# Shaping a nanobody against a DUF4253 domain

An acidic protein surface poses a chemical problem. Its carboxylates are well solvated, so a binder that covers them must replace the water it displaces, while also fitting any nonpolar patches nearby. The site studied here, on a DUF4253 domain-containing protein from Acinetobacter gerneri, combined acidic helices with a hydrophobic strand. All structures and binding outcomes below were predicted computationally, and none was measured in an assay.

Target sequence: MKSELFKTLKLIFPELNQSTQPDDPSDFDALLIWVNATRQNIMKMDMDEPTENLDMSYPLIKNKINTDALAEKISDEIQEAYDHFQEGDHEQDLDHAYSYEDQMLQDIVFKNINEVADDLEMALFVIQAENPYWLLVPVDNEMNDQLLIVFNDIYDEEMPMIMFG

Starting nanobody (VHH): EVQLVESGGGVVQPGGSLRLSCAASGSISNALKPAWYRQAPGKQRELVALILQNGHAASADSVKGRFTISRVNAKDTVYLQMNSLRPEDTALYYCYMFIQLPGTFEKYWGQGTLVTVSS

Predicted structure:
């Protein structure tokens, strides 16, 4: 199972065959450096600035997605969500709203990225963390399921991977 | 706090079937990725199957086509249907859930149910 993660990632990102793969598949920092060595395949969502750096995503740029328009759409939806919450008479619910803020931001961001991914016939994968990571992978049921299994066999308790949607 | 209780394990002949159940003591509607793991004696624990919140399921190559994971949120229960069982499927089977809560994630393991496939 452990060696299958590197093999699966090389199938998804063939350029990885040209880079020195890490020794330990359970070292996420090393994995991230390797997968992103040539082009930005795995993105990190900055929870403080959730629309930053969309223009660095290789699949979005390669497919000529208007990342400025995408960032604007996401920012508008985030603002609308905050406005809707504040319009209610929910003073005692404010502490609950702030504790759900990260989930709300992730839901809005990943919903919008997933709509673009669907148009490109790609699947959006999310790696759950304090600042989540995401990647776009071509839709291929067998390879997509293999990625889910081999990644989570290693990372499930620390940084589980899901397929969004 | 959620407790997971597995059931449905037992002794079965090769080619037989079993259905494992994982009953949760609380709501699993926000369980992102319920999963079944197994650990055979002297081997490392391995992921067998998972099911996403939207119902998408995936299984390891070793059980693909023979095992099917499913979830019934109304019963707070996850199932593993095991068909065409082989002696190498003999293991302790664990249910695992990763539940997203406000500001945190909670991880829950069951205590396991034993499956023995012997001729």
């Amino acid at each position: 199972m452990k060696s299958e993660l590197f093999k699966t990632l090389k199938l998804i990102f063939p350029e990885l065959n040209q880079s020195t793969q890490p020794d330990d598949p359970s070292d996420f920092d090393a994995l991230l450096i390797w997968v992103n060595a040539t082009r930005q395949n795995i993105m990190k969502m900055d929870m403080d600035e959730p629309t930053e750096n969309l223009d660095m995503s290789y699949p979005l740029i390669k497919n000529k997605i208007n990342t400025d328009a995408l960032a604007e759409k996401i920012s508008d939806e985030i603002q609308e969500a905050y406005d809707h919450f504040q319009e209610g008479d929910h003073e005692q619910d404010l502490d609950h709203a702030y504790s759900y803020e990260d989930q709300m931001l992730q839901d809005i961001v990943f919903k919008n990225i997933n709509e673009v991914a669907d148009d490109l016939e790609m699947a959006l994968f999310v790696i759950q963390a304090e600042n989540p990571y995401w990647l776009l992978v071509p839709v291929d049921n067998e390879m997509n399921d293999q990625l889910l299994i081999v990644f989570n066999d290693i990372y499930d308790e620390e940084m589980p991977m899901i397929m969004f949607g | 706090e959620v407790q997971l209780v597995e059931s449905g394990g037992g002794v079965v002949q090769p080619g037989g079937s079993l259905r494992l159940s994982c009953a949760a003591s609380g709501s699993i509607s926000n369980a992102l990725k319920p999963a079944w793991y197994r650990q055979a004696p002297g081997k490392q624990r391995e992921l067998v199957a998972l099911i996403l919140q939207n119902g998408h399921a995936a299984s390891a190559d070793s059980v693909k086509g023979r095992f099917t994971i499913s979830r019934v949120n109304a019963k707070d229960t996850v199932y593993l249907q095991m068909n065409s069982l082989r002696p190498e499927d003999t293991a302790l089977y664990y249910c695992y859930m990763f539940i997203q809560l406000p500001g945190t994630f909670e991880k829950y393991w069951g205590q396991g149910t034993l499956v023995t496939v012997s001729s």

Numbering runs sequentially along each chain and follows no antibody scheme. In the starting model, the binder's framework residues Y37, R45 and W109 met the target's D156 and E157. The binder's L47 and L50 lay against the helix bearing target I149, its L52 covered target I162 and M163, and CDR3 reached toward target S99 and Q128. Each mutant was made from the best design so far, called the incumbent, and compared with it.

## K33Q

The binder's K33, in CDR1, rested against target N152 and formed a salt bridge with target D156. With glutamine there, predicted affinity increased, and this mutant became the incumbent.

Q33 hydrogen-bonded to target N152, D156 and the backbone of M161, while binder L50 gained contact with N152. An amide can both donate and accept hydrogen bonds and is cheaper to desolvate than a charged amine, which may explain why it outdid a salt bridge.

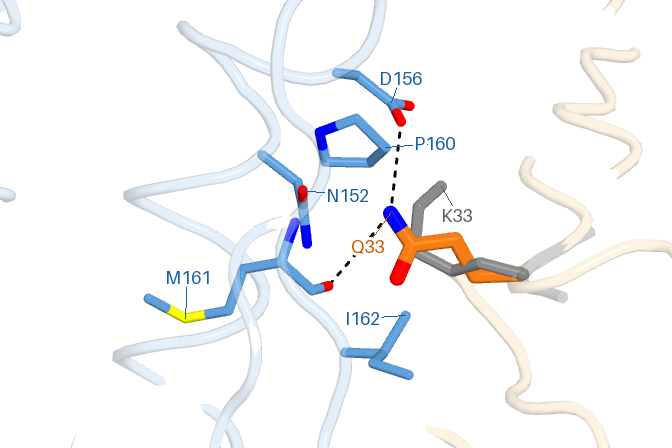
K33Q beside target N152, D156 and M161, with the old side chain gray, the new one orange and target residues blue. Throughout, dashed lines are the polar contacts of just the one model drawn; the discussion ignores those that don't recur across predictions.

## P34M and L101E

Neither P34 in CDR1 nor L101 in CDR3 had a persistent contact with the target. The double mutant was expected to be a stronger binder, so both mutations joined K33Q in the incumbent.

M34 still made no lasting contact, but E101 hydrogen-bonded through its backbone to target Q103. The binder's F98 and F105 gained packing against target Q128, and its K107 against target P160. Binder Q33 lost its bond to target N152, and binder Y96 its packing on target E157. The loops may have settled into a better fit, although neither mutation could be credited alone.

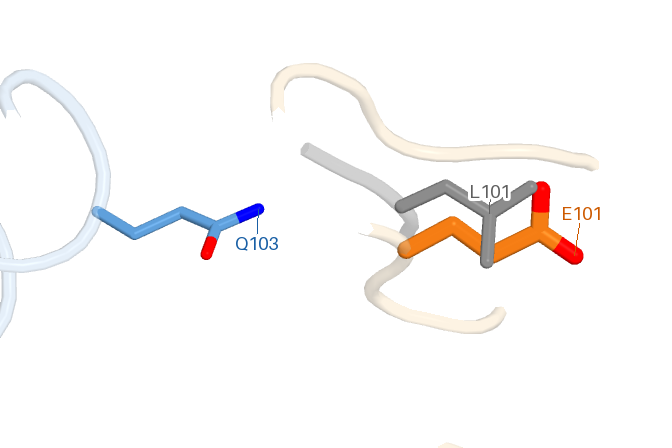
L101E shown with target Q103.

## L52M and Y96L

L52 in CDR2 lay against target I162 and M163, and Y96 in CDR3 hydrogen-bonded to the backbone of target D156. Predicted binding was greatly reduced, and the pair was discarded.

M52 touched target L148 and I162, while L96 only grazed D156. The bond from binder Q33 to target M161 disappeared, as did the packing of binder K107 and W109 on target P160 and E157. Both sides of the interface appeared to loosen, and either mutation could have been responsible.

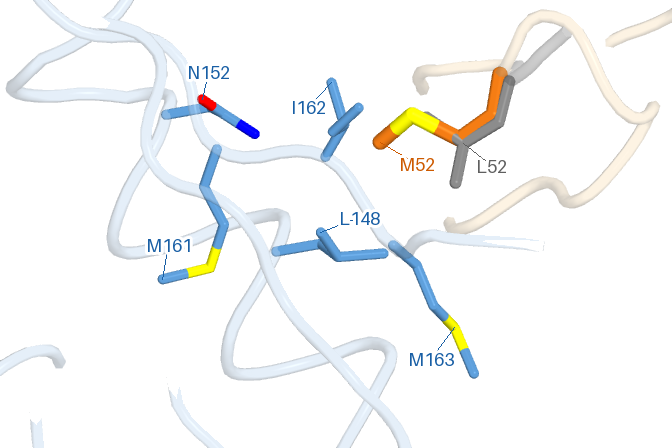
L52M among target L148, I162 and M163.

## Q33L and Q100E

The incumbent's Q33 hydrogen-bonded to the backbone of target M161, and its Q100, in CDR3, leaned on target Q103. Predicted affinity decreased sharply.

No reliable complex was modelled, so there were no new contacts to interpret. Leucine cannot make the side-chain hydrogen bond, and glutamate adds negative charge near an acidic surface; either might have mattered. Both glutamines stayed.

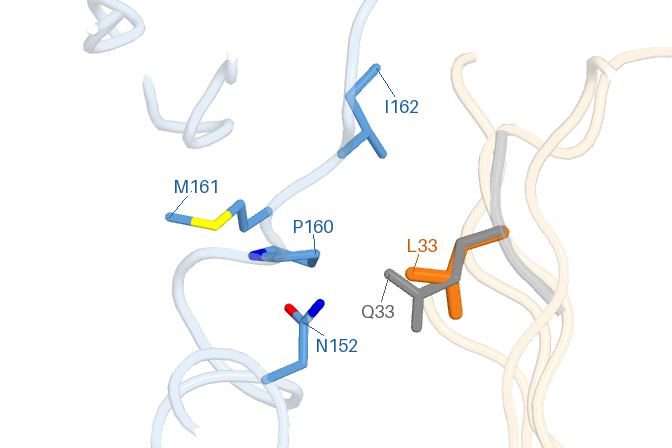
Q33L laid onto the incumbent's pose, near target N152, P160, M161 and I162.

## L32V

The binder's L32, in CDR1, only brushed target I162. The valine mutant was expected to be a weaker binder and was not kept.

V32 made faint contact with target Q128 and I162. The larger changes lay elsewhere: binder Q33 lost its bond to target M161, and binder F98 and K107 came away from target Q128 and P160. A β-branched residue may have shifted CDR1, suggesting that a side chain with little contact of its own can still position its neighbours.

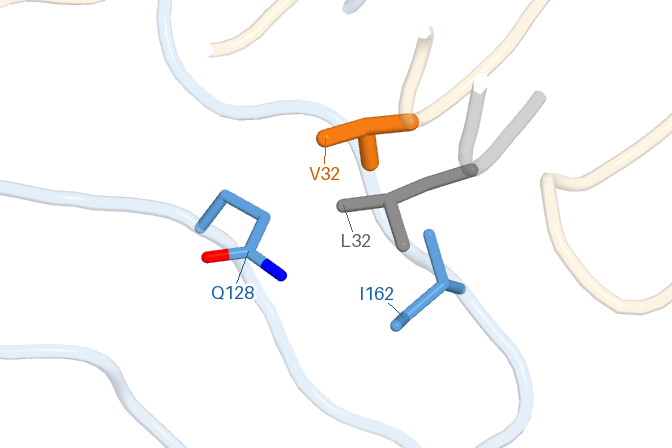
L32V shown with target Q128 and I162.

## L50R

L50 in CDR2 sat against the target's helical L148 and I149. Arginine in its place greatly reduced predicted binding, and leucine was retained.

The mutant had no dependable docked structure. Although the target was acidic overall, this patch was hydrocarbon, and burying a large charged group against it was probably costly.

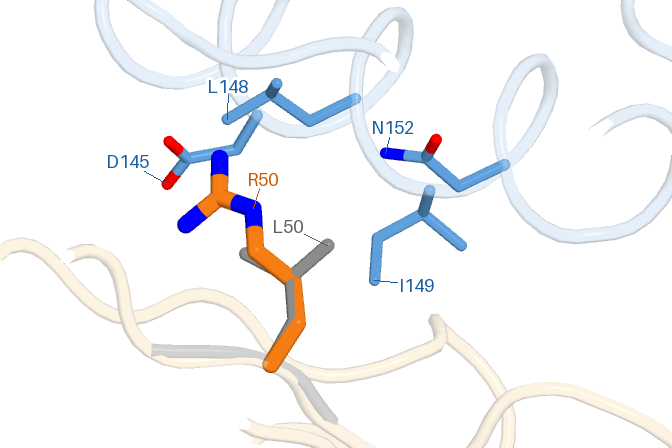
L50R superimposed on the incumbent's pose, beside target D145, L148, I149 and N152.

## Y96F and F105Y

These CDR3 mutations removed a hydroxyl from Y96, which bonded to the backbone of target D156, and added one to F105, which contacted target Q128. Predicted binding was essentially unchanged, so the incumbent stood.

F96 rested on D156 without the hydrogen bond, and Y105 touched target Q103 as well as Q128. The ring at position 96 may have mattered more than its hydroxyl, though a loss there could have been offset at position 105.

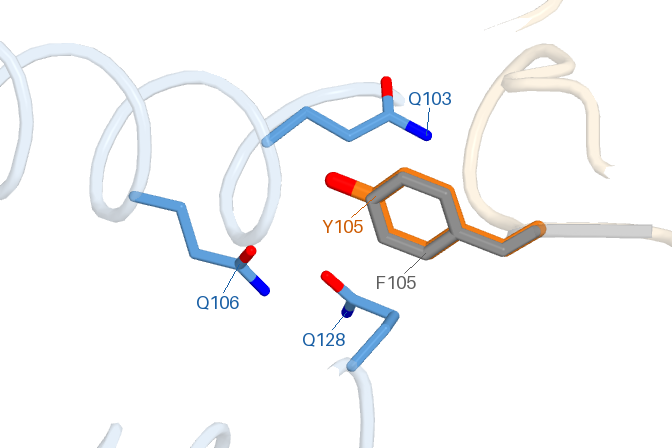
F105Y near target Q103, Q106 and Q128.

## Y96K

Here the binder's Y96, with its bond to the backbone of target D156, was replaced alone. The mutant was expected to be a much weaker binder and was dropped.

K96 kept that hydrogen bond and even added a salt bridge to D156, while binder K107 lost contact with target P160. Together with the phenylalanine result, this suggested that the position needed an aromatic ring, perhaps to support neighbouring side chains, and that an ion pair was no substitute.

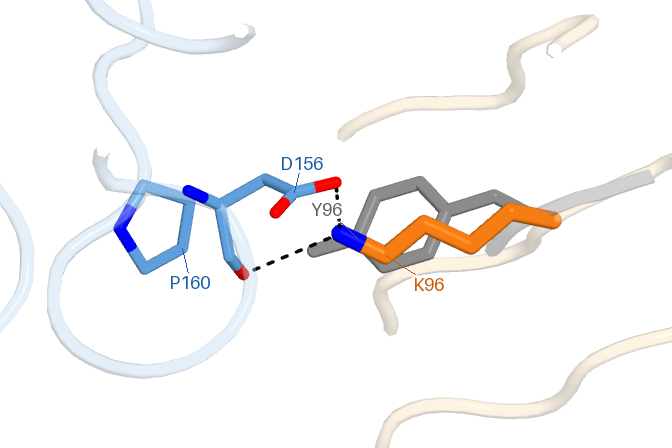
Y96K beside target D156 and P160.

## Q100R and T104N

In CDR3, Q100 lay against target Q103, which the binder's T104 scarcely reached. Predicted affinity stayed about level, and neither mutation was carried forward.

R100 kept the Q103 contact and formed a salt bridge with target D107. N104 bonded through its backbone to Q103, and binder F105 also packed there. The added interactions may have merely repaid the cost of desolvating polar groups and ordering a loop.

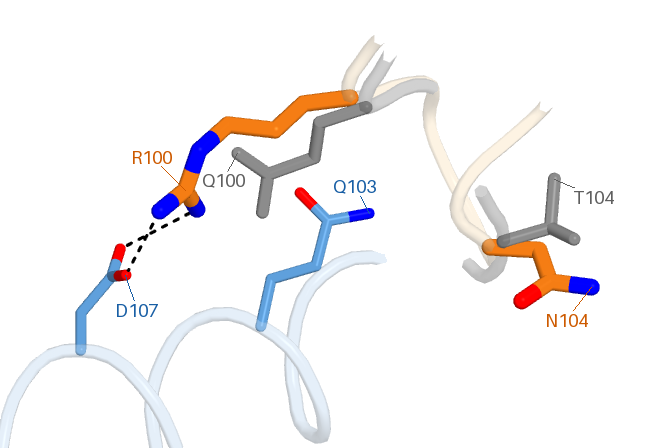
Q100R and T104N with target Q103 and D107.

## Q33F

Phenylalanine replaced the binder's Q33, the hydrogen-bond partner of the target's M161 backbone. Predicted affinity decreased steeply, and glutamine stayed.

No trustworthy binding mode emerged. As a single mutation, this isolated position 33: a bulky ring unable to donate a hydrogen bond apparently did not suit a space that had accepted glutamine and lysine, both slender with polar tips.

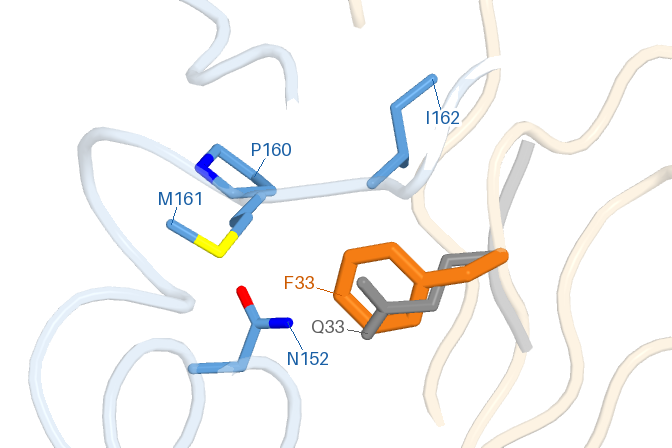
Q33F placed on the incumbent's pose, near target N152, P160, M161 and I162.

## Q33N and S59P

These mutations shortened Q33, which reached the backbone of target M161, and put proline at S59, a CDR2 residue in marginal contact with target I149. Predicted binding was severely reduced, and both were rejected.

The complex could not be modelled with confidence. Asparagine keeps the amide but may have been too short to reach M161; alternatively, proline may have distorted the binder's backbone.

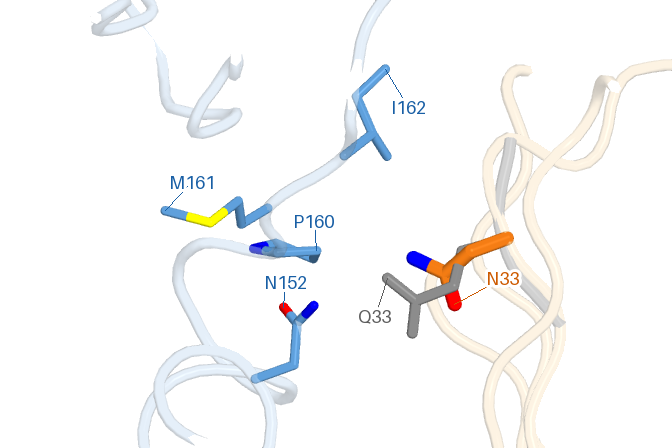
Q33N overlaid on the incumbent's pose, with target N152, P160, M161 and I162.

## L32P and S59F

The binder's L32 and S59 only skimmed the target, at I162 and I149 respectively. A much weaker binder was expected from this pair, which was set aside.

P32 and F59 kept the same faint contacts. Binder P102 gained contact with target S99, and binder K107 lost target P160. These small changes did not explain so large a decline, although a proline could have altered the shape of CDR1.

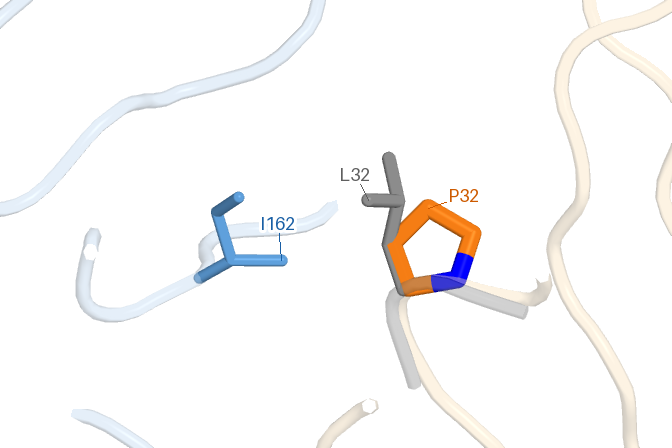
L32P shown with target I162.

## Q33I and Q100L

Aliphatic side chains replaced the binder's Q33, bonded to the backbone of target M161, and its Q100, resting on target Q103. Predicted affinity decreased greatly, leaving the incumbent in place.

The model found no convincing way to dock this mutant. Losing the polar tip at position 33 was a plausible cause, as with Q33F, so the effect of Q100L itself remained unknown.

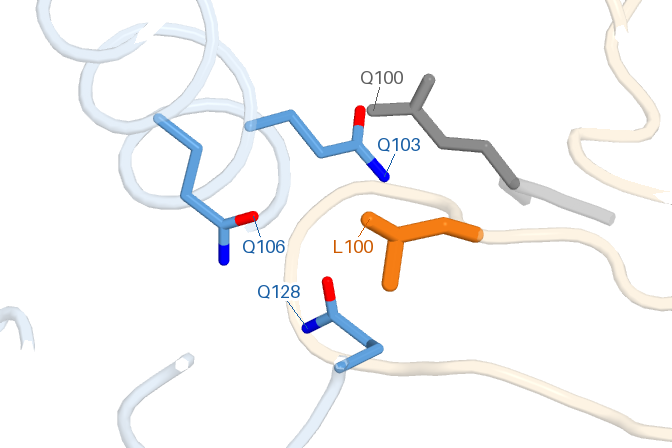
Q100L laid onto the incumbent's pose, near target Q103, Q106 and Q128.

## L52D

The binder's L52 covered I162 and M163 on the target's strand. With aspartate there, predicted binding was reduced, and the mutation was not adopted.

D52 made only a glancing contact with M163. A short, charged side chain probably left the hydrophobic strand poorly covered.

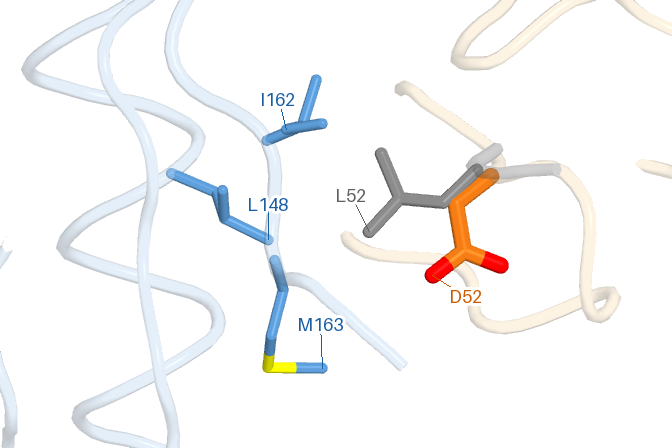
L52D beside target L148, I162 and M163.

## N54Y

N54 in CDR2 touched the target's C-terminal G165 and hydrogen-bonded to its backbone. The mutant was expected to bind about as well as the incumbent, which was therefore kept.

Y54 lost the hydrogen bond and hardly met G165. Chain ends are often mobile and exposed, so that bond may have been worth little.

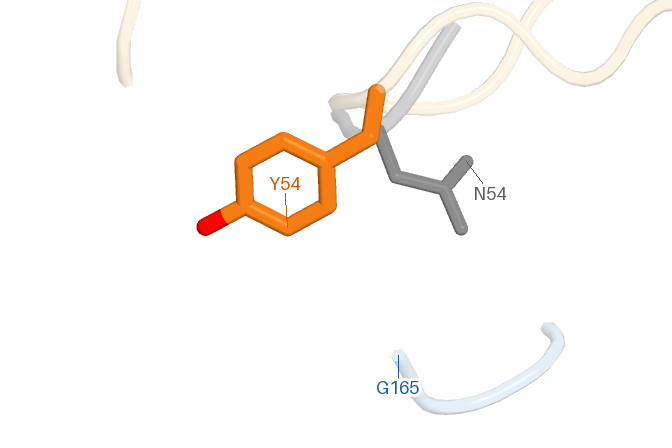
N54Y shown with target G165.

## G103H and F105L

The binder's G103, in CDR3, lay just within reach of target S99 and Q103, and its F105 contacted target Q128. These mutations left predicted binding roughly unchanged and were not retained.

H103 rested on S99 and made a main-chain to main-chain hydrogen bond with it. L105 kept the Q128 contact, and binder Q100 gained packing against target Y100. This part of the loop seemed adaptable, with no clear need for an aromatic ring at position 105.

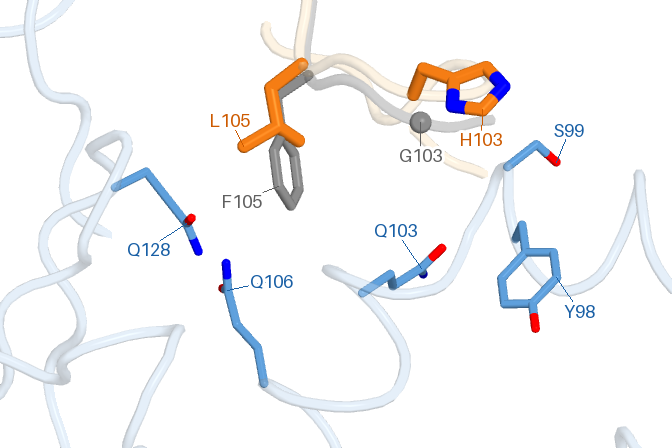
G103H and F105L near target S99, Q103 and Q128.

## L50E

Glutamate replaced the binder's L50, which lay on target L148 and I149. Predicted affinity decreased drastically, so leucine remained.

No credible bound arrangement was obtained. Since arginine had fared similarly, the likely problem was burying a charge of either sign against this nonpolar patch.

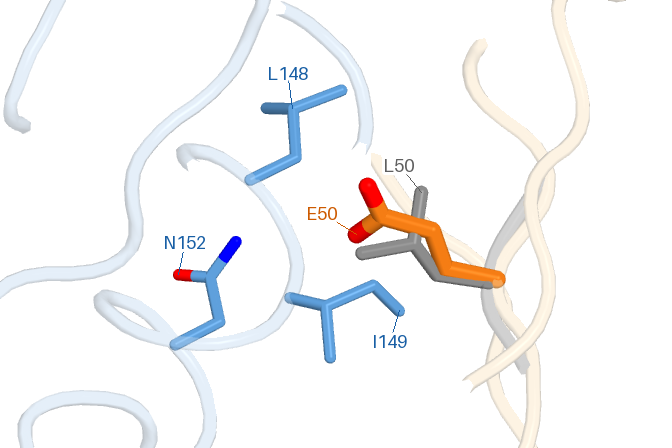
L50E superimposed on the incumbent's pose, beside target L148, I149 and N152.

## Q100E and G103D

The binder's Q100 contacted target Q103, and its G103 lightly touched target S99 and Q103. The double mutant was expected to be a far weaker binder and was discarded.

Its placement on the target was too uncertain to yield contacts. The added carboxylates may have been repelled by acidic target residues such as D95 and D107, but neither mutation was tested alone.

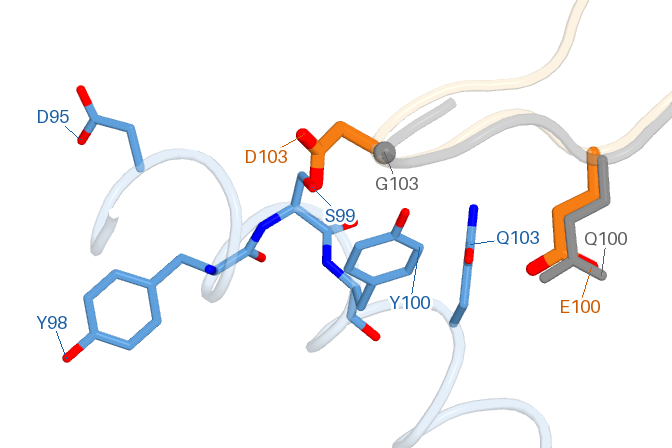
Q100E and G103D laid onto the incumbent's pose, near target D95, S99, Y100 and Q103.

## The overall best design

The best design carried K33Q, P34M and L101E. Its modelled interface was confident, and it was expected to be a much stronger binder than the starting nanobody.

Final sequence: EVQLVESGGGVVQPGGSLRLSCAASGSISNALQMAWYRQAPGKQRELVALILQNGHAASADSVKGRFTISRVNAKDTVYLQMNSLRPEDTALYYCYMFIQEPGTFEKYWGQGTLVTVSS

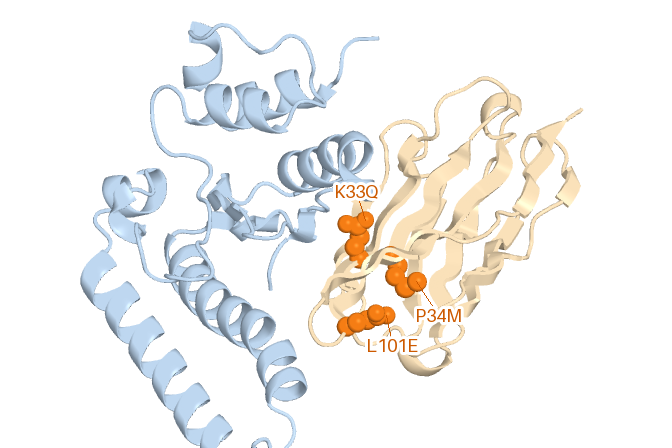
The whole final complex, with the target pale blue, the binder pale orange and side chains that differ from the start as orange spheres.

## What the predictions favored

The predictions favored a nonpolar core: leucine at binder position 50 against target L148 and I149, and leucine at 52 against target I162 and M163. At binder position 33 they favored glutamine, long and neutral, reaching the backbone of target M161, with leucine retained beside it at 32. At 96 they favored an aromatic ring next to target D156. M34 and E101 were favored as a pair.

The binder's Y37, L47, H56, A58, F98, K107 and W109 completed the interface, notably around target D145, I149, D156, E157 and P160, but were never varied. Binder positions 54 and 105 appeared tolerant.

The predictions argued against charge on the hydrophobic patches, a nonpolar side chain at 33, lysine in place of the ring at 96 and, less certainly, acidic residues at binder positions 100 and 103. Despite the target's acidity, no mutant that added a salt bridge improved predicted binding.